Scientist: The target is a DUF1697 domain-containing protein from Flavobacteriaceae, with the sequence MNTYIALLRGINVGGHKKILMADLRLLFESLEFKNVKTYIQSGNILFKAPIENNGLQELIKQAIKNKYGWDIPVIILTPNKLDKLVKSSPFTNDQLEKSYFCFYQSKPKSENVTSLNKQQFIDEHFVATSTCVYIVYEKGAGRAKLTTNKMESTLNVSITARNYKTVSKLITLSKTL

The starting minibinder is HLSSSELKEMIRVLAFLIRIVSRALRRAKSERSRRRLKALMDRLISLYIKYARRRAEARRRERHRHQ

Structure prediction before any mutation:
């Protein structure tokens, strides 16, 4: 069995798509997953499973749709992949610590990544790669011109963002799973 | 009624088949092949969830027989 990290998009936000973390853990356990652990209410789940990534993403999406009726984007990462993504950030020091990681549900076309990278914004510093978008919001994510929706529209894939603090904690938690 | 042990084996087979179909989807070159493999994946996932639920029920029955 391999260790995975699932990131759910848009649960427990603004009073919408409310899920108790205990119920989410029970759902994952009902899929024969082992060592299920959650971190905060934003849908970060660590677990062990016998299924490879692409099959796992679809299984979890279907299980959530069956139980809650929602089509929620699901990102599946291994701890090693997540660690490599963090270590590959173009940001260092304070910029790294305030940065966000925008993970792709599926790999975007390279031409779309190039198209996004050609755009410039005064208050957002970002680099899109084949594996994620790295971004710093100088005036906060709520005031950003380069919104999550704009990134998705340009890349033509769903994304899920997490900040550096969350990603660092998930890496640490994965070491003891 | 299948036992918890028998259901566990069926779930293992379904997990294996999901891995095979997932690899085939990554390699598919035509839209027709991708569509057919996606439909097969959806059926296998549905069966996985169904048998995982049945196994949970079977485990409960097996615990209660010691009353």
């Amino acid at each position: 069995m391999n260790t995975y990290i699932a990131l759910l998009r848009g649960i427990n936000v603004g009073g919408h798509k409310k899920i108790l973390m205990a119920d989410l853990r029970l759902l994952f356990e009902s899929l024969e997953f082992k060592n299920v652990k959650t971190y905060i209410q934003s849908g970060n789940i660590l677990f062990k499973a016998p299924i490879e990534n692409n099959g796992l993403q679809e299984l979890i999406k279907q299980a959530i749709k069956n139980k809650y009726g929602w089509d929620i984007p699901v990102i599946i990462l291994t701890p090693n992949k997540l660690d490599k993504l963090v270590k590959s950030s173009p940001f260092t020091n304070d910029q790294l610590e305030k940065s966000y990681f925008c993970f792709y549900q599926s790999k975007p076309k390279s031409e779309n990544v190039t198209s996004l990278n050609k755009q410039q914004f005064i208050d957002e510093h970002f680099v899109a790669t084949s594996t994620c978008v790295y971004i710093v919001y100088e005036k906060g994510a709520g005031r950003a011109k380069l919104t999550t929706n704009k990134m998705e529209s340009t890349l033509n894939v769903s994304i899920t963002a997490r900040n550096y603090k969350t990603v660092s904690k998930l890496i640490t938690l994965s070491k003891t799973l | 009624h299948l036992s918890s042990s028998e259901l566990k084996e069926m779930i293992r087979v379904l997990a294996f088949l999901i891995r095979i179909v997932s690899r085939a989807l990554r390699r598919a070159k035509s839209e027709r092949s991708r569509r057919r493999l996606k439909a097969l994946m959806d059926r296998l996932i549905s069966l996985y969830i169904k048998y995982a639920r049945r196994r949970a029920e079977a485990r409960r029955r097996e615990r209660h027989r010691h009353q």

Colleague: All structures and binding effects here are computed, and none has been tested experimentally.

Scientist: The first round puts lysine in place of the binder's Arg19, which rests against target Glu52, and leucine in place of Ala52, which grazes target Ser30 and Glu32. What happens?

Colleague: The variant is expected to be a much weaker binder, with no reliable placement on the target. Lysine keeps the charge, so crowding by leucine is my suspicion, though the mutations aren't separated.

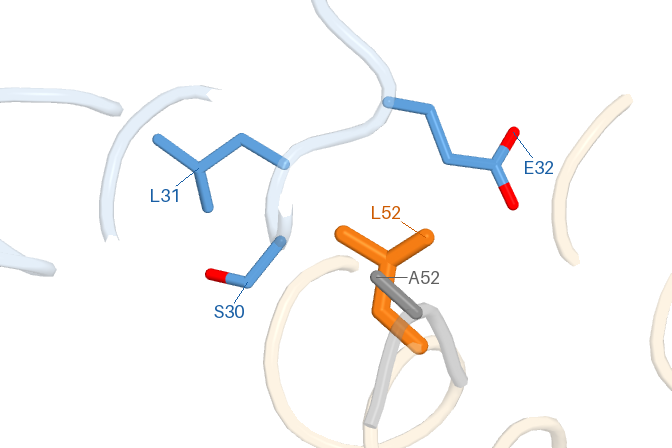
Leucine in place of binder Ala52 near target Ser30, Leu31 and Glu32, with the old side chain gray, the new one orange and target residues blue. Here and below, any dashes link polar atoms that lie close in one sampled model; the discussion ignores those that don't recur across predictions.

Scientist: What about tyrosine in place of Ile11 and histidine in place of Arg55? Both original residues touch target Glu32, the arginine through a salt bridge.

Colleague: The calculation strongly disfavors them and finds no convincing pose. Histidine is shorter and mostly neutral, so it probably cannot keep that bridge, while tyrosine may be too bulky.

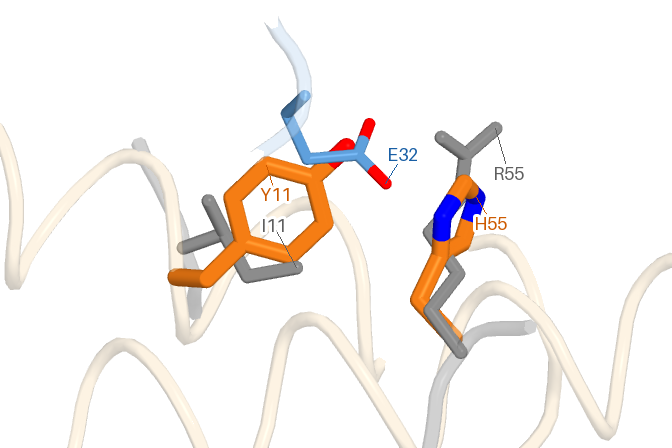
Tyrosine and histidine in place of binder Ile11 and Arg55 beside target Glu32, overlaid on the parent's pose.

Scientist: Next come leucine in place of Lys8, which has no lasting target contact, and aspartate in place of Arg26, which brushes target Glu52 and Asn54.

Colleague: The predicted effect is negative. The binder docks differently, with Asp26 forming a salt bridge to target Lys65 and Leu8 still making no steady contact. The new bridge apparently doesn't compensate for leaving the original arrangement.

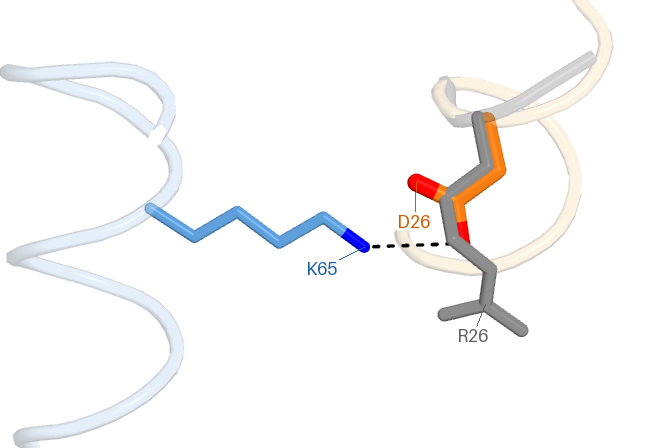
Aspartate in place of binder Arg26 with target Lys65, the old binder overlaid on the new pose.

Scientist: Suppose we have leucine in place of Ile11, again with histidine in place of Arg55, changing the same neighbors of target Glu32?

Colleague: That is predicted to destabilize the complex greatly, leaving no trustworthy pose. Since even a conservative replacement at 11 fares badly, suspicion falls on the shared histidine, although isoleucine's shape could matter too.

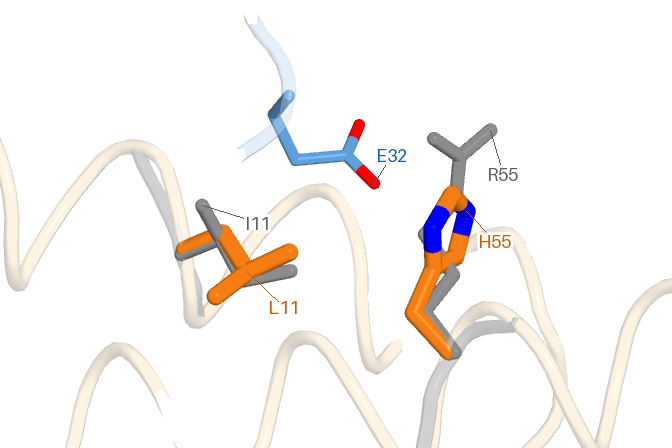
Leucine and histidine in place of binder Ile11 and Arg55 near target Glu32, superimposed on the parent's pose.

Scientist: Binder Ile45 packs against target Glu58, Leu59 and Gln62. Tyr48 contacts target Leu31, Ile51 and Leu59 and hydrogen-bonds to the Leu31 backbone. How about phenylalanine in place of Ile45 and methionine in place of Tyr48?

Colleague: They are computed to be highly unfavorable, and the binder's position becomes uncertain. Both are hydrophobic, but methionine lacks tyrosine's ring and hydroxyl, and phenylalanine may not fit where isoleucine does.

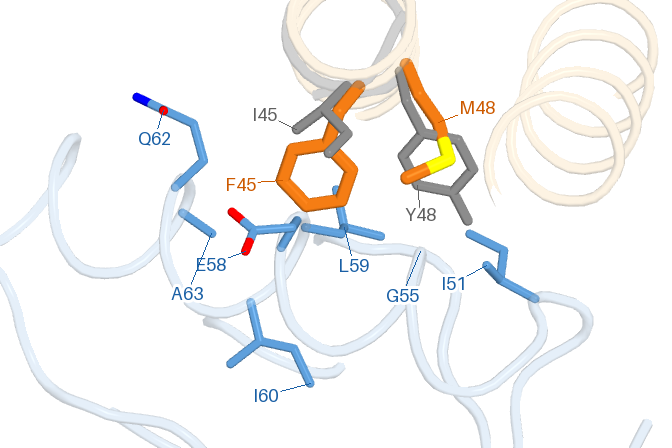
Phenylalanine and methionine in place of binder Ile45 and Tyr48 near target Ile51, Glu58, Leu59 and Gln62, overlaid on the parent's pose.

Scientist: Now take tyrosine in place of Ser22, which skims target Asn54 and Gly55, and arginine in place of Lys38, which forms a salt bridge with target Glu58.

Colleague: Expect a weaker binder. Tyr22 lies against target Asn54 and Glu58, but Arg38 has no steady partner. The added packing seems a poor trade for the salt bridge.

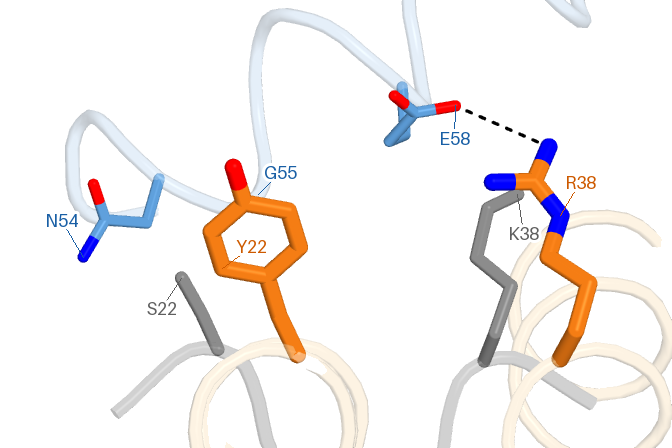
Tyrosine and arginine in place of binder Ser22 and Lys38, with target Asn54, Gly55 and Glu58.

Scientist: And threonine in place of Arg26, with glutamine in place of Ala52? The arginine only brushes target Glu52 and Asn54, the alanine target Ser30 and Glu32.

Colleague: The predicted effect is strongly negative, without a dependable pose. Like leucine, glutamine may need more room than position 52 offers, though threonine could also strain its helix.

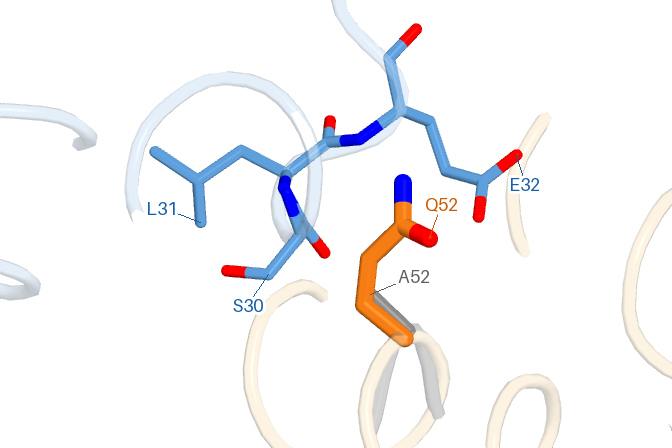
Glutamine in place of binder Ala52 by target Ser30, Leu31 and Glu32, laid onto the parent's pose.

Scientist: Consider glutamine in place of Arg23, the salt-bridge partner of target Glu52, and histidine in place of Tyr48, which covers target Leu31, Ile51 and Leu59.

Colleague: This pair is heavily disfavored by the calculation, and no clear docking emerges. Glutamine removes the charge, and histidine's smaller, more polar ring probably suits that hydrophobic patch poorly.

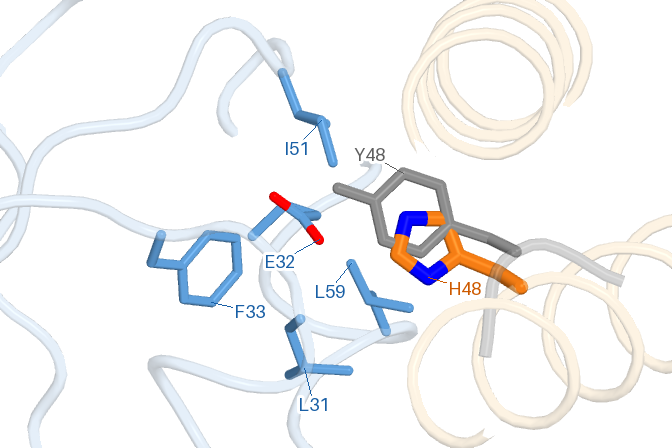
Histidine in place of binder Tyr48 among target Leu31, Phe33, Ile51 and Leu59.

Scientist: What of glutamate in place of Ile18, which sits on target Ile51 and Gly55, and asparagine in place of Tyr48, on that same patch?

Colleague: They are computed to be unfavorable. The binder relocates: Asn48 hydrogen-bonds to the backbone of target Pro90, and Glu18 grazes target Thr92 and Asn93. Two polar replacements likely leave too little to hold the original hydrophobic site.

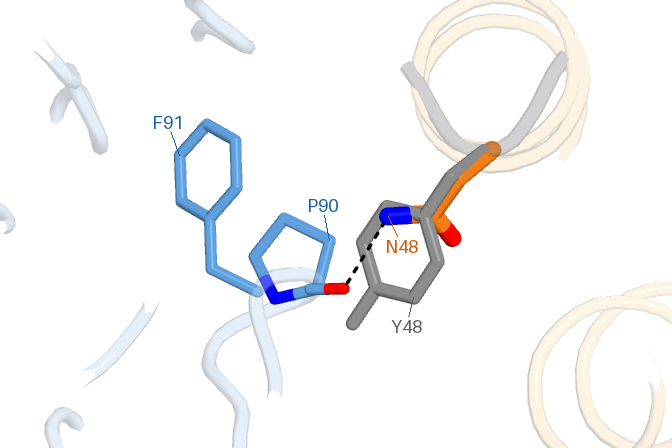
Asparagine in place of binder Tyr48 near target Pro90 and Phe91, with the old binder laid onto the new pose.

Scientist: Then there's arginine in place of Ile11, which leans on target Glu32, and glycine in place of Arg26, lightly touching target Glu52 and Asn54.

Colleague: These are predicted to destabilize the complex severely. Arg11 keeps the packing and adds a salt bridge to target Glu32, while Gly26 makes no steady contact. The contacts don't explain the loss; glycine might loosen the first helix.

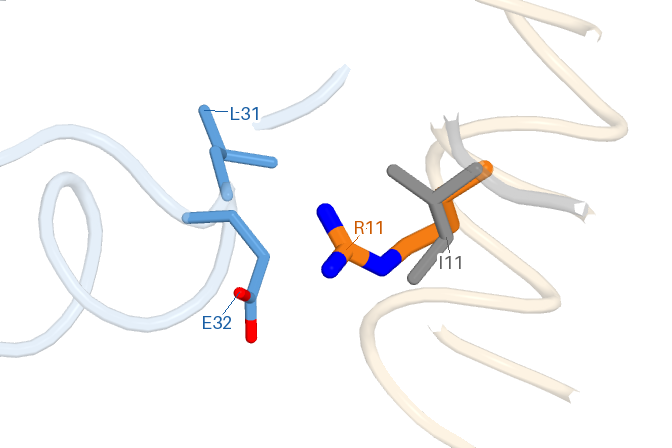
Arginine in place of binder Ile11 beside target Leu31 and Glu32.

Scientist: How do glutamine in place of Met41 and glycine in place of Arg55 fare? The methionine just reaches target Gly55; the arginine packs and pairs with target Glu32.

Colleague: The calculation favors this variant, which becomes the parent. Gln41 packs against target Glu58, while the binder's new Gly55 hardly reaches Glu32. Binder Arg59 takes over that salt bridge, and Asp42 hydrogen-bonds to target Gln62, although Ile49 loses contact with Gln62. Glutamine may suit this polar edge, but neither mutation can be credited alone.

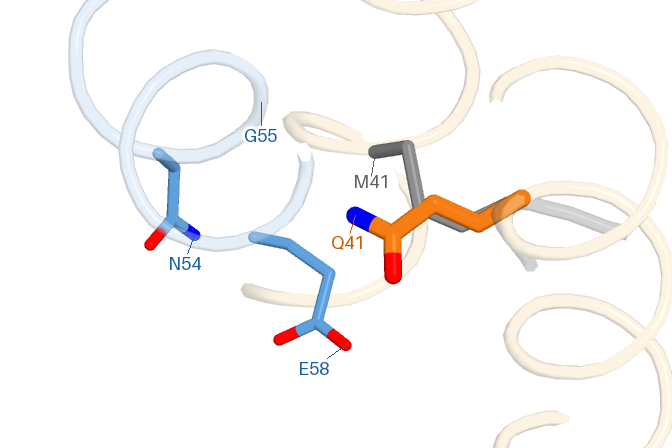
Glutamine in place of binder Met41 with target Asn54, Gly55 and Glu58.

Scientist: From there, what about tyrosine in place of Gln41, now against target Glu58, and histidine in place of the binder's Gly55, just within reach of target Glu32?

Colleague: A far weaker binder is expected, with no credible pose. Tyrosine may crowd the edge. Histidine at 55 has also accompanied two earlier steep losses, always with another mutation.

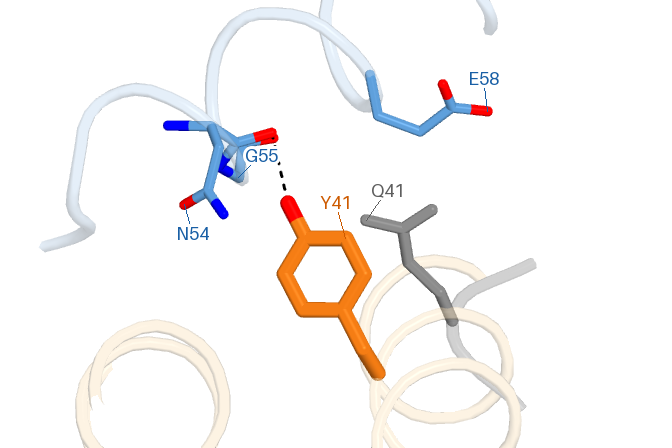
Tyrosine in place of binder Gln41 near target Asn54, Gly55 and Glu58.

Scientist: In this parent, Ser22 contacts target Asn54, and Ala52 nestles against target Leu31 and Glu32. What if we have alanine in place of Ser22 and isoleucine in place of Ala52?

Colleague: The pair is computed to be very unfavorable, and the docking is unresolved. Alanine removes only a hydroxyl, so the likelier problem is branched isoleucine in a tight space.

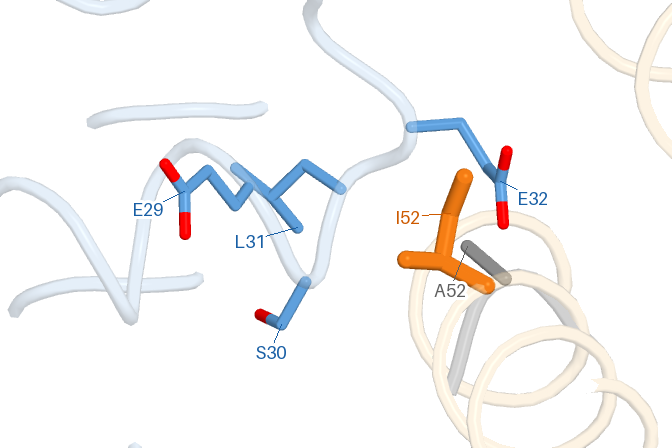
Isoleucine in place of binder Ala52 near target Ser30, Leu31 and Glu32, overlaid on the parent's pose.

Scientist: Next is aspartate in place of Arg26, now resting on target Asn54, with methionine in place of Arg53, which grazes target Ser30.

Colleague: The predicted effect is positive, and both mutations pass into the new parent. Met53 packs on target Ser30 and Leu31, while Asp26 only skims Asn54. Binder Ala56 gains contact with target Ser30, Arg23 with Glu52 and Ile49 with Gln62, though Asp42 loses its hydrogen bond. Methionine plausibly extends the hydrophobic contact. Aspartate appeared in an earlier losing pair, so its own contribution is unclear.

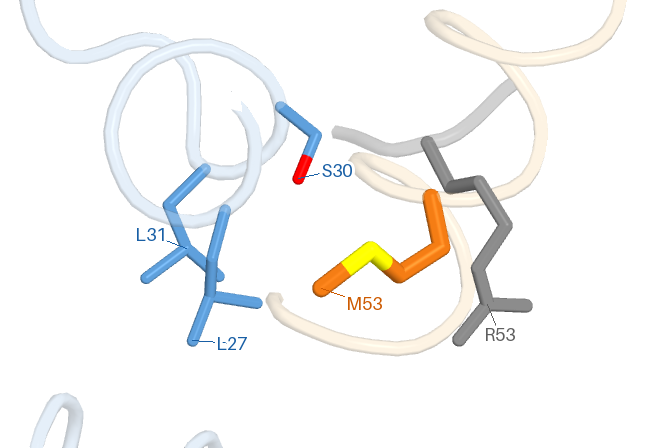
Methionine in place of binder Arg53 with target Leu27, Ser30 and Leu31.

Scientist: What about serine in place of Ala52, which touches target Leu31, and arginine in place of the binder's Gly55, now without a steady contact?

Colleague: Predicted binding is about unchanged, so the parent stays. Ser52 keeps the packing and hydrogen-bonds to the target's Ser30 backbone. Arg55 regains target Glu32, but binder Arg59 loses that bridge and sits near the like-charged target Lys34. Binder Ile49 gains packing on target Leu31, while Arg23 loses its packing on target Glu52. These exchanges seem to cancel.

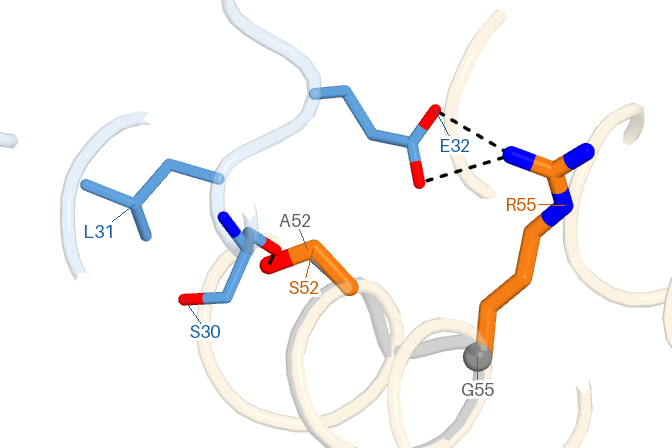
Serine and arginine in place of binder Ala52 and Gly55 beside target Ser30, Leu31 and Glu32.

Scientist: Binder Arg23 packs and pairs with target Glu52, and Gln41 now hydrogen-bonds to target Asn54. Suppose lysine in place of Arg23 and arginine in place of Gln41?

Colleague: That is disfavored by the calculation. Lys23 keeps the salt bridge without the packing, and Arg41 only brushes target Asn54 and Glu58. Binder Ile49 picks up target Leu31, but Lys38 loses its bridge to target Glu58. The lost polar contacts probably outweigh the gain.

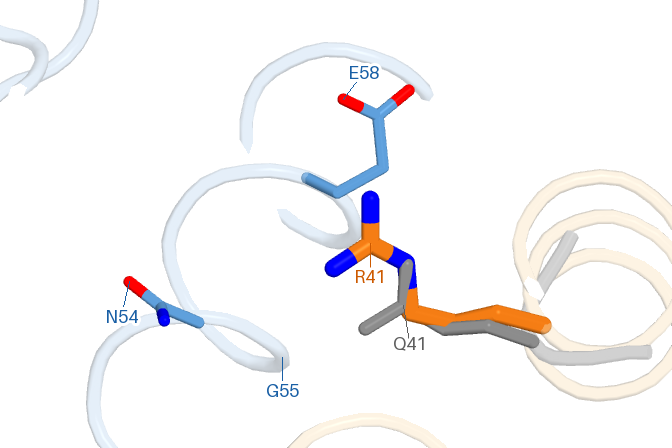
Arginine in place of binder Gln41 near target Asn54, Gly55 and Glu58.

Scientist: And isoleucine in place of Tyr48, with aspartate in place of Ala52? Both old residues touch target Leu31, the tyrosine also bonding to its backbone and covering Ile51 and Leu59.

Colleague: They are predicted to destabilize the complex sharply, with no reliable pose. Isoleucine cannot supply the hydrogen bond, and aspartate would likely bury a charge near the target's acidic Glu32.

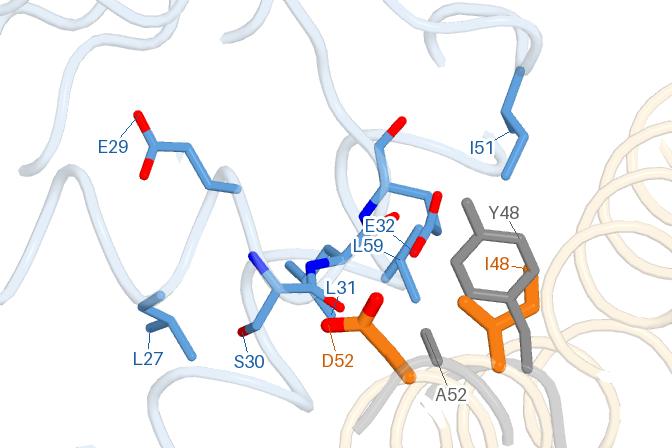
Isoleucine and aspartate in place of binder Tyr48 and Ala52 near target Leu31, Glu32, Ile51 and Leu59, laid onto the parent's pose.

Scientist: What about leucine in place of Arg34, which has no lasting target contact, and serine in place of Ala52, against target Leu31?

Colleague: The computed effect is roughly neutral, and the parent is kept. Leu34 finds no steady partner, while Ser52 again touches target Leu31 and bonds to the Ser30 backbone. Serine seems small enough to fit, but its bond may merely repay the cost of shielding a hydroxyl from water.

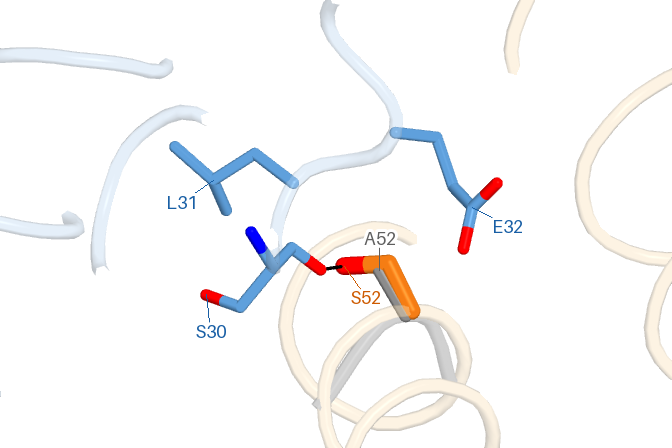
Serine in place of binder Ala52 with target Ser30, Leu31 and Glu32.

Scientist: Which design comes out best overall?

Colleague: The one carrying Asp26, Gln41, Met53 and Gly55. Its modeled interface is confident, and it is expected to be a much stronger binder than the start. Its sequence is HLSSSELKEMIRVLAFLIRIVSRALDRAKSERSRRRLKALQDRLISLYIKYAMRGAEARRRERHRHQ

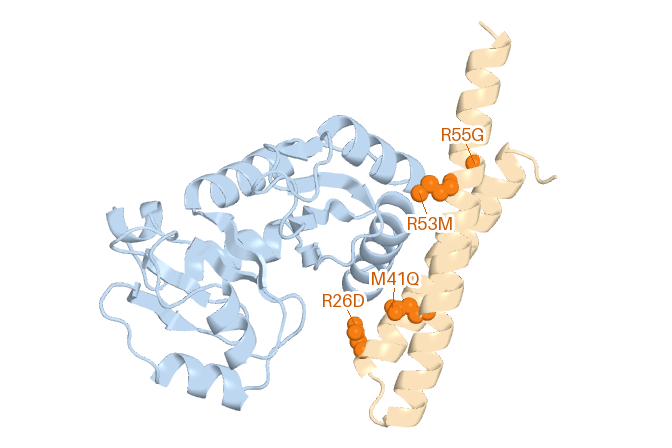
The whole final complex, with the target pale blue, the binder pale orange and side chains that differ from the start as orange spheres.

Scientist: So what does this target want from a binder?

Colleague: The predictions favor hydrophobic cover over target Leu31, Ile51 and Leu59. Binder Tyr48 is central, combining a large ring with a hydrogen bond to the Leu31 backbone. Ala15, Ile18, Ile45 and Ile49 surround it, and Met53 and Ala56 extend the contact to target Ser30. Binder position 52 appears to need something small, alanine or serine.

Around the rim, the models favor positive partners for the target's glutamates: Arg23 for Glu52, Lys38 for Glu58, and Arg59 or Arg55 for Glu32, which Ile11 also touches. Neutral, polar Gln41 suits target Asn54.

Since mutations come in pairs, individual blame is uncertain, but the predictions argue against replacing binder Tyr48 or Ile11, putting anything larger than serine at 52, or using histidine at 55. An added salt bridge is no guarantee of better predicted binding, especially when it displaces another or comes with a different pose.